# Reading a minibinder interface on a PTS EIIA domain

The binder covers a surface of helices and loops where exposed leucines and phenylalanines lie beside a cluster of polar groups. This surface belongs to a PTS EIIA type-4 domain-containing protein from Megamonas.

Target sequence: MNKFFIKMQNIYGGCKMKFLLITHGNLAEGLLHSAKMLIGELKEVDFISFKETMGNEDLELLITNYINDNQSKELLIFTDILGGTPFNLSTLAAFEKNNIAILYGINLPTFIECYMNKDILTLDKMKKHILENASQTIGISDL

Starting design, a helical minibinder of 80 residues: SAELLARLRRLVDRSIALHRAQGPRATGAQRRELLDSLDVLERFYERVRAAAGLVDDAEGREFRADLREHRQDVRDVLAQ

The predicted pose of the binder on its target:
Amino acid sequence: MNKFFIKMQNIYGGCKMKFLLITHGNLAEGLLHSAKMLIGELKEVDFISFKETMGNEDLELLITNYINDNQSKELLIFTDILGGTPFNLSTLAAFEKNNIAILYGINLPTFIECYMNKDILTLDKMKKHILENASQTIGISDL
Amino acid sequence: SAELLARLRRLVDRSIALHRAQGPRATGAQRRELLDSLDVLERFYERVRAAAGLVDDAEGREFRADLREHRQDVRDVLAQ
């Protein structure tokens, strides 16, 4: 009963959220490896490595295709650097699309927190949650 | 719309400010990525302005002039 009822609600209330990590070099892949050590297998999570051999057009096409392939889902895109190529191209590709949010400054605790809430929060609530907790993910030891 | 253009302008300004804060320590790769990013942002800014019917106004000319100046500064350093 509960599984069937939840399934029926999700058909009309929203699709599962997908995560896409886009970073310079191997940062996304390494972050996901570390996350798997802590919380096990990850579902509905993909990554794109922006490599030195790629042009803007190559990355733009990969992002655009990914968005087009996932139009029926909420999408959270994680990027490394504000104003970097992954961030700028993702932001522009998501222009006027209300099912997509772009995060910059990804770190491991933020990713894990988002993943643990991925099936609980809507995209709008996830954005608020990220902003409320961002300042707690980087600190200096007071010991 | 005017709000979207203001957000885009702030993003461009912040990108330039981050690069300037690195100053002489910025690498050639970081400078080349900045140039590519500015090209992408300008293309999108112009598309949004065209959709809003904004052509050859003072704000658009200031934006283009600011971008041209910063691009030239970056190119001059890369040519050294």

All structures and outcomes here are computed predictions rather than laboratory measurements. Each variant is made from, and compared with, the baseline, meaning the best design so far. Edits always refer to the binder.

## Variant 1

Q: What do L4E in helix 1 and E33N and L41F in helix 2 do?

A: Predicted affinity falls. In the baseline, binder L4 rests on target F95, binder L41 on target N88, and binder E33 hydrogen-bonds to target H24 and T85. The variant cannot be placed reliably, so its contacts are unknown. Charge beside an aromatic ring and a shorter reach at 33 are plausible costs.

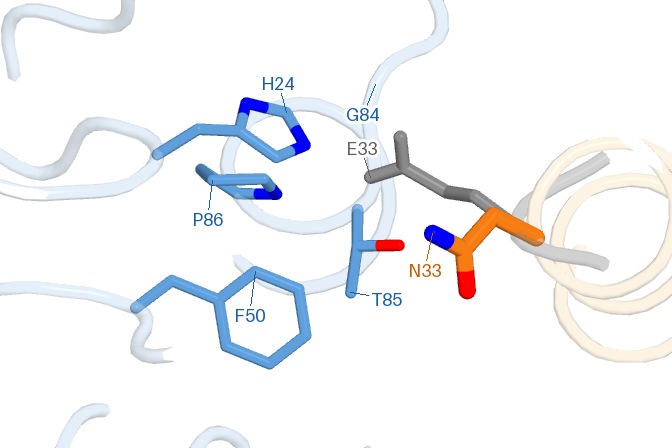
E33N near target H24 and T85, with the old side chain gray, the new one orange and target residues blue. Only one of the repeated predictions is pictured each time, with dashes for its possible hydrogen bonds; a bond that most other predictions lack is treated as absent in the text.

## Variant 2

Q: How does the design fare with L18K, E33Q and V48T?

A: It scores below the baseline, and its position on the target is uncertain. Binder L18 and V48 originally meet target L82 and F95, respectively, which probably prefer nonpolar partners. Glutamine keeps the length of E33 but removes its charge.

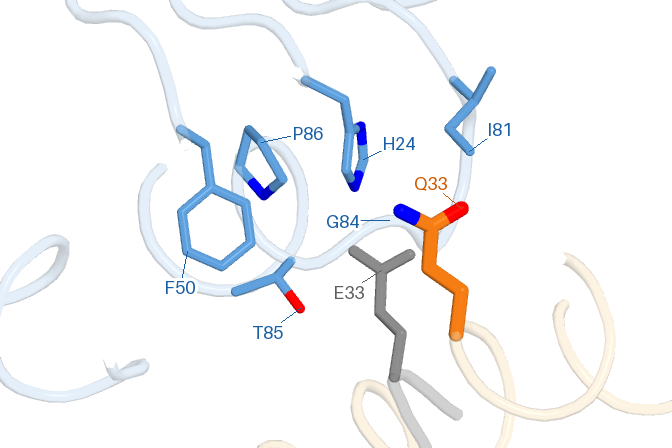
E33Q with target H24, F50 and T85.

## Variant 3

Q: What follows from L11A, E33R and S37Q?

A: Predicted affinity drops, with no dependable model of the complex. Alanine removes most of the side chain that lies against target F87. Arginine reverses the charge facing target H24 and T85, while glutamine may crowd the target loop that binder S37 only grazes.

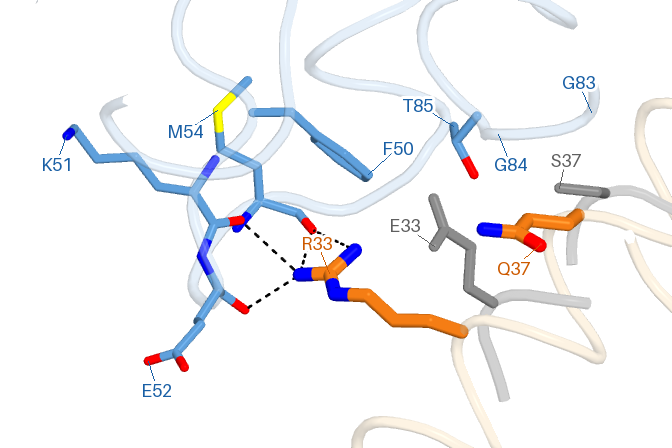
E33R and S37Q near target F50, G83, G84 and T85.

## Variant 4

Q: What does S37D, in helix 2, do alone?

A: This variant scores above the baseline and replaces it. Where serine only brushes the surface, aspartate hydrogen-bonds to target N56 and T85, suggesting that a short carboxylate suits these donors. Binder S15 also gains hydrogen bonds to target N88 and the G83 backbone, and binder L18 reaches target I81. Binder E33 gives up some contact with target H24 and the T85 backbone.

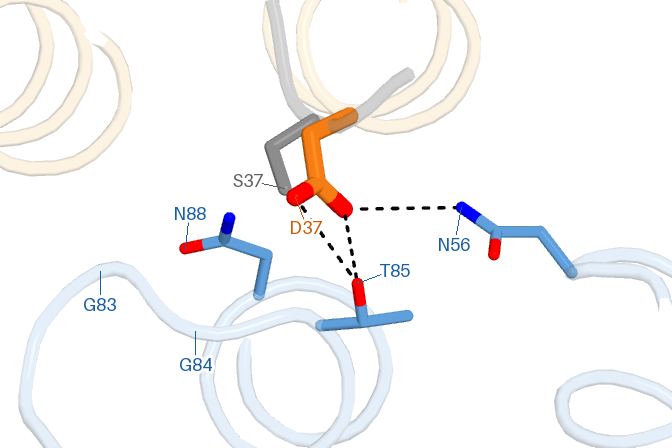
S37D among target N56, T85 and N88.

## Variant 5

Q: How do E33Q, D36N and R47N, all in helix 2, compare with the baseline?

A: The variant scores far below it and has no trustworthy placement. Each edit neutralizes an interface residue: E33 at target H24 and T85, D36 at target N56, and R47 along target L92 and F95. Lost charge or lost packing from the long arginine could be responsible.

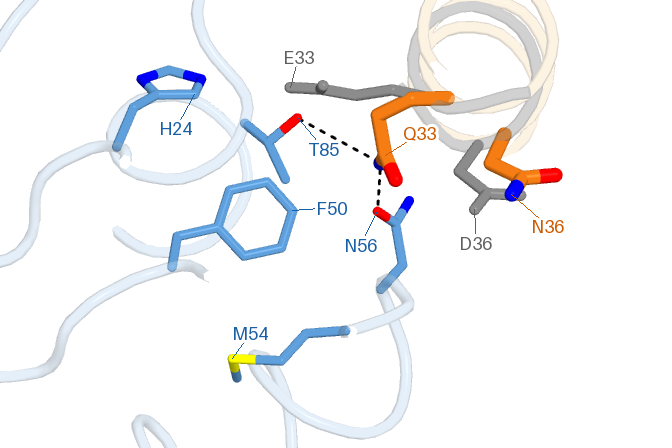
E33Q and D36N beside target H24, N56 and T85.

## Variant 6

Q: What is the effect of R14K, L18D and D37H?

A: Predicted affinity falls, and the new contacts are unresolved. In the baseline, binder R14 and L18 cover target loop residues L82 and I81, an unlikely home for aspartate. Histidine at 37 may also fit poorly where aspartate bonds to target N56 and T85.

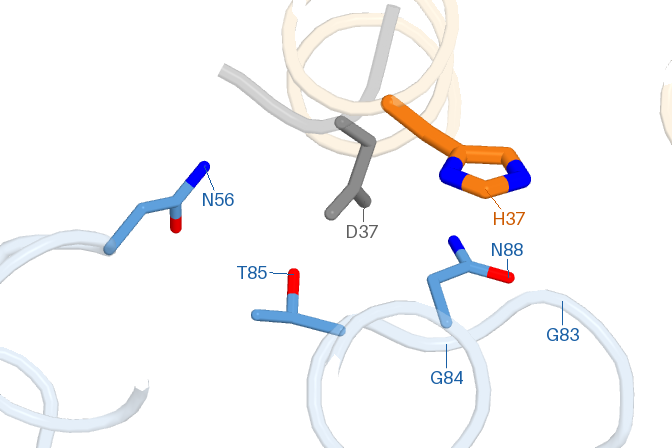
D37H with target N56, T85 and N88.

## Variant 7

Q: Where do R14K, D37L and R43E leave the design?

A: It scores far below the baseline, without a credible bound arrangement. Leucine's side chain cannot hydrogen-bond to target N56 or T85. Binder R43 normally forms a salt bridge with target E60, which glutamate would probably repel, and lysine at 14 may cover target L82 differently.

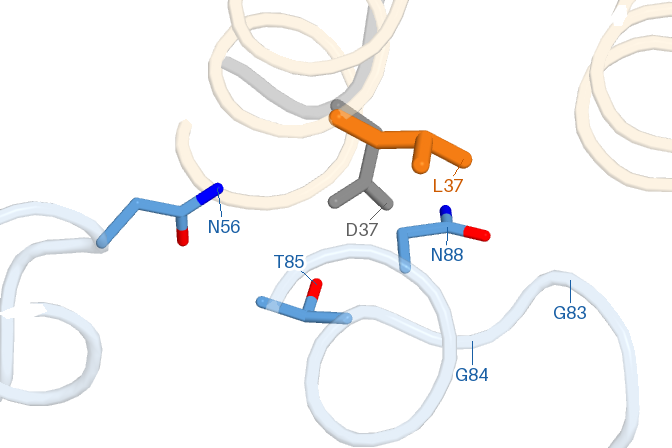
D37L near target N56 and T85, with the variant overlaid on the baseline's pose.

## Variant 8

Q: What happens with R7L in helix 1 plus V40S and L41I in helix 2?

A: Predicted affinity rises sharply, and all three edits enter the baseline. Binder R7 has no stable partner, whereas L7 settles against target F95. Position 40 trades packing against target N88, L89 and L92 for a hydrogen bond to target N56. Position 41 leaves target N88 and only skims L92, while binder L11 gains contact with target T91 and L92. Better nonpolar coverage and polar pairing may both help, but no edit is tested alone.

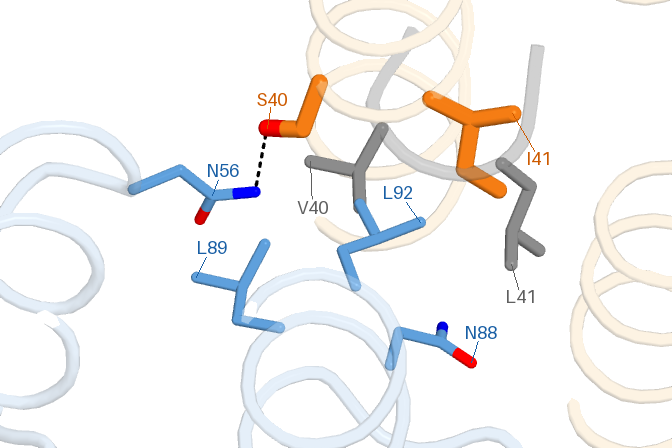
V40S and L41I facing target N56, N88, L89 and L92.

## Variant 9

Q: What comes of G28A, R31H and L35I in helix 2?

A: Predicted affinity is about the same, so the baseline stays. None of these positions holds a lasting target contact before or after, which probably explains their tolerance.

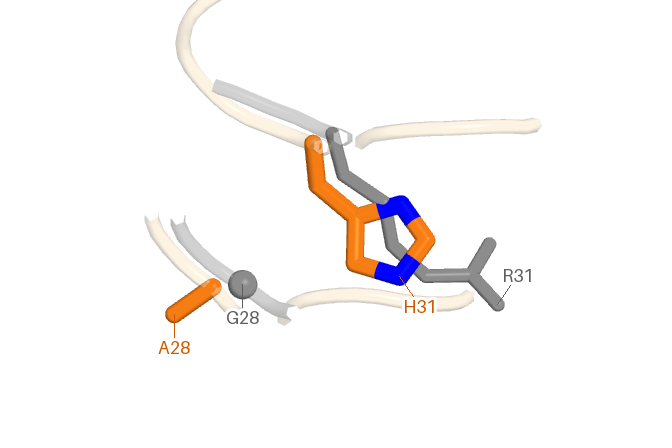
G28A and R31H, with no target residue near enough to draw.

## Variant 10

Q: How does the design respond to L8R, L11R and E33L?

A: Predicted affinity falls steeply, and no reliable complex emerges. Binder L11 normally nestles among target F87, T91 and L92, with binder L8 at the edge of that patch. The edits put charge toward this largely nonpolar surface while removing the carboxylate that bonds to target H24 and T85, a likely mismatch in both places.

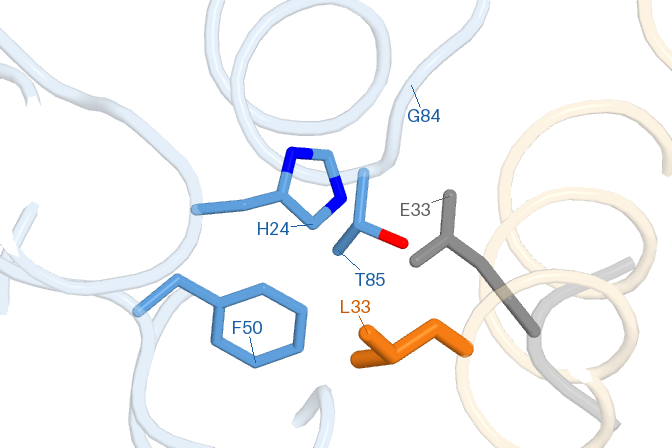
E33L beside target H24, F50 and T85.

## Variant 11

Q: What does L11Q, in helix 1, do by itself?

A: It scores far below the baseline. Leucine's packing against target F87, T91 and L92 gives way to hydrogen bonds with target N88 and T91. These apparently cannot repay the lost hydrophobic contact and the cost of stripping water from an amide. Added hydrogen bonds need not improve an interface.

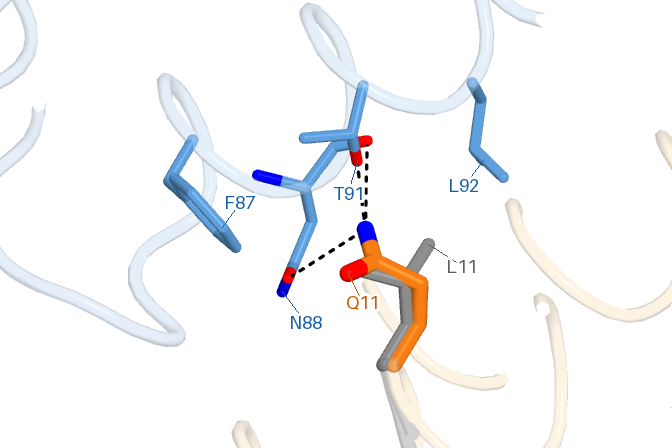
L11Q among target F87, N88, T91 and L92.

## Variant 12

Q: What results from E3R and A6R in helix 1 with Q30A in helix 2?

A: Predicted affinity rises, and these edits are carried forward. Position 3, previously without a steady partner, now forms a salt bridge with target E96. Positions 6 and 30 remain unengaged. Charge complementarity is a reasonable explanation, though the gain belongs to the edits as a group.

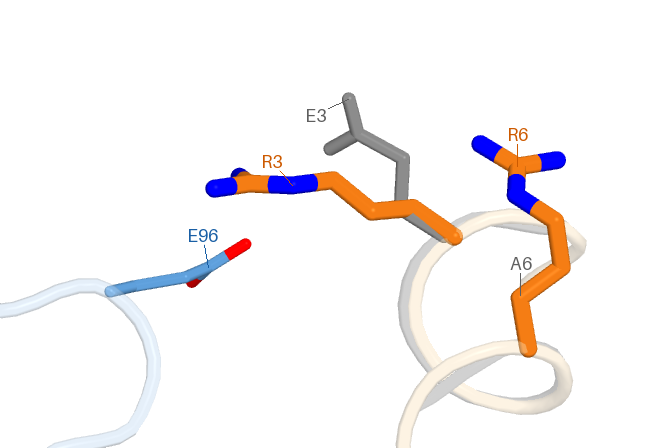
E3R and A6R with target E96.

## Variant 13

Q: How do A50R in helix 2 and A58E and R71K in helix 3 fare?

A: The variant scores about level with the baseline and is not kept. Neither old nor new side chains engage the target consistently. The bridge from binder R3 to target E96 disappears, which cautions against crediting it with the whole previous gain.

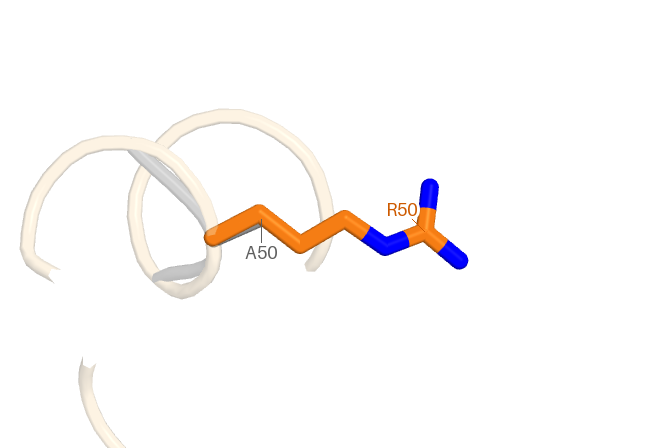
A50R, with no target residue within drawing range.

## Variant 14

Q: What happens when R14E, E33V and D37Q are combined?

A: There is a large fall in predicted affinity, and the binder's placement is doubtful. Baseline E33 bonds to target H24 and T85, and baseline D37 to target N56, T85 and N88. Nonpolar valine and longer, neutral glutamine probably disrupt this network, while glutamate at 14 may cover target L82 less well than arginine.

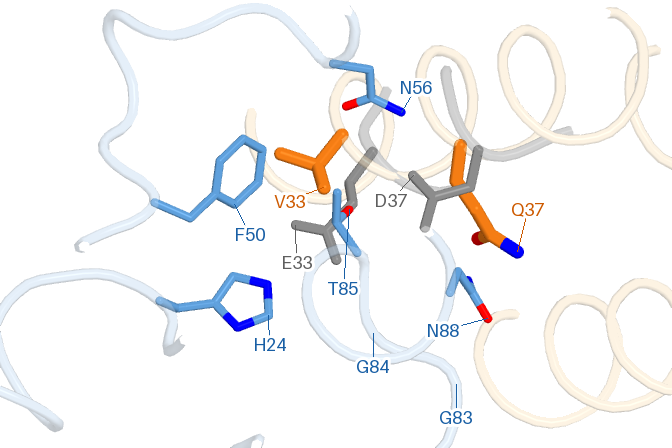
D37Q and E33V near target H24, N56, T85 and N88, with the variant superimposed on the baseline's pose.

## Variant 15

Q: What does E59P do in helix 3?

A: Predicted affinity holds roughly steady, and the baseline is retained. Neither residue has a persistent target contact. Proline often disturbs helices, but this position appears to accommodate it.

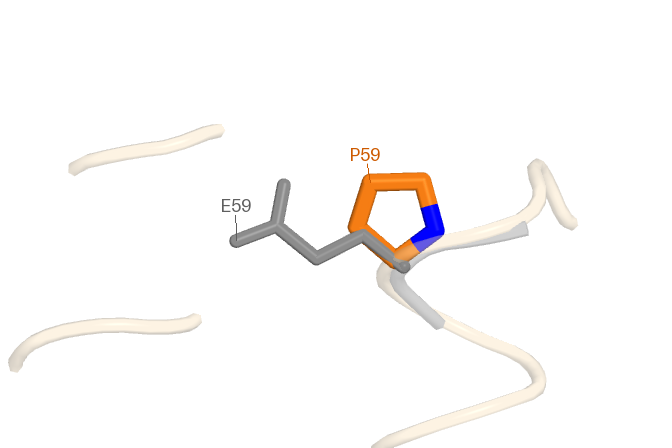
E59P, with no target residue close enough to show.

## Variant 16

Q: How does a variant with L4F, I41S and F44M compare?

A: It scores far below the baseline, and its contacts cannot be assigned. Before the edits, binder L4 and F44 both lean on target F95, and F44 also covers target L92, which binder I41 lightly touches. Losing the ring at 44, adding bulk at 4 or placing serine at 41 could each unsettle this packing.

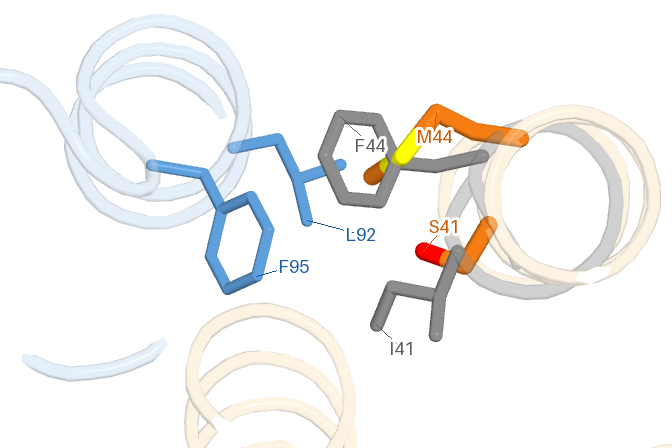
F44M and I41S by target L92 and F95, with the variant set onto the baseline's pose.

## Variant 17

Q: What is the effect of A21R in helix 1?

A: Predicted affinity is essentially unchanged, and the edit is not adopted. Alanine has no regular partner, and arginine merely grazes target L82. The salt bridge between binder R43 and target E60 is lost, suggesting that it is dispensable here.

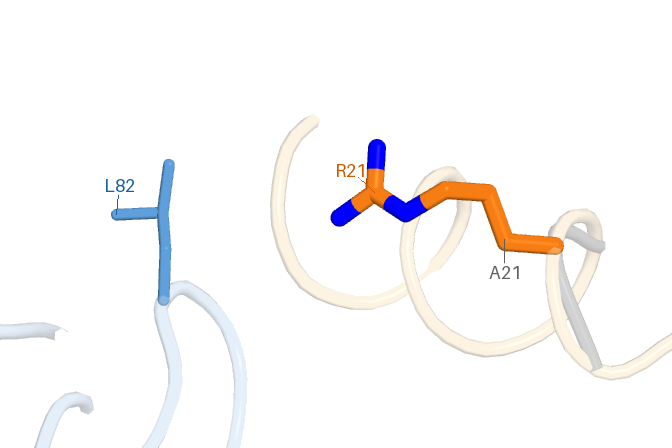
A21R beside target L82.

## The final design

Variant 12 is the best overall and scores far above the start, with a confidently predicted interface. It carries E3R, A6R, R7L, Q30A, S37D, V40S and L41I.

Final sequence: SARLLRLLRRLVDRSIALHRAQGPRATGAARRELLDDLDSIERFYERVRAAAGLVDDAEGREFRADLREHRQDVRDVLAQ

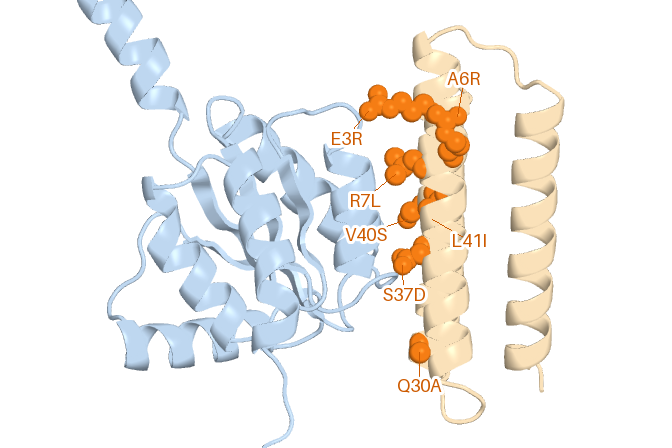
The final complex, with the target pale blue, the binder pale orange and side chains that differ from the start as orange spheres.

## What this target wants

The predictions favor nonpolar side chains over target F87, T91, L92 and F95. Leucine at binder position 11 has the clearest support, and binder L4, L7 and F44 complete the cover. Binder R14 and L18 lie along the target loop from I81 to G83.

At target H24, N56, T85 and N88, the predictions favor hydrogen-bonding partners of suitable length: aspartate at binder position 37, glutamate at 33, and serines at 15 and 40. D37 is supported by a single edit. Every variant replacing E33 scores below its baseline, although always with other edits present.

Binder R3 and R43 complement target E96 and E60, but either bridge can lapse with little predicted cost, and the tested positions away from the interface are tolerant. The changes to avoid, according to the predictions, are making position 11 polar, replacing the carboxylates at 33 and 37, and disturbing the packing around target L92 and F95.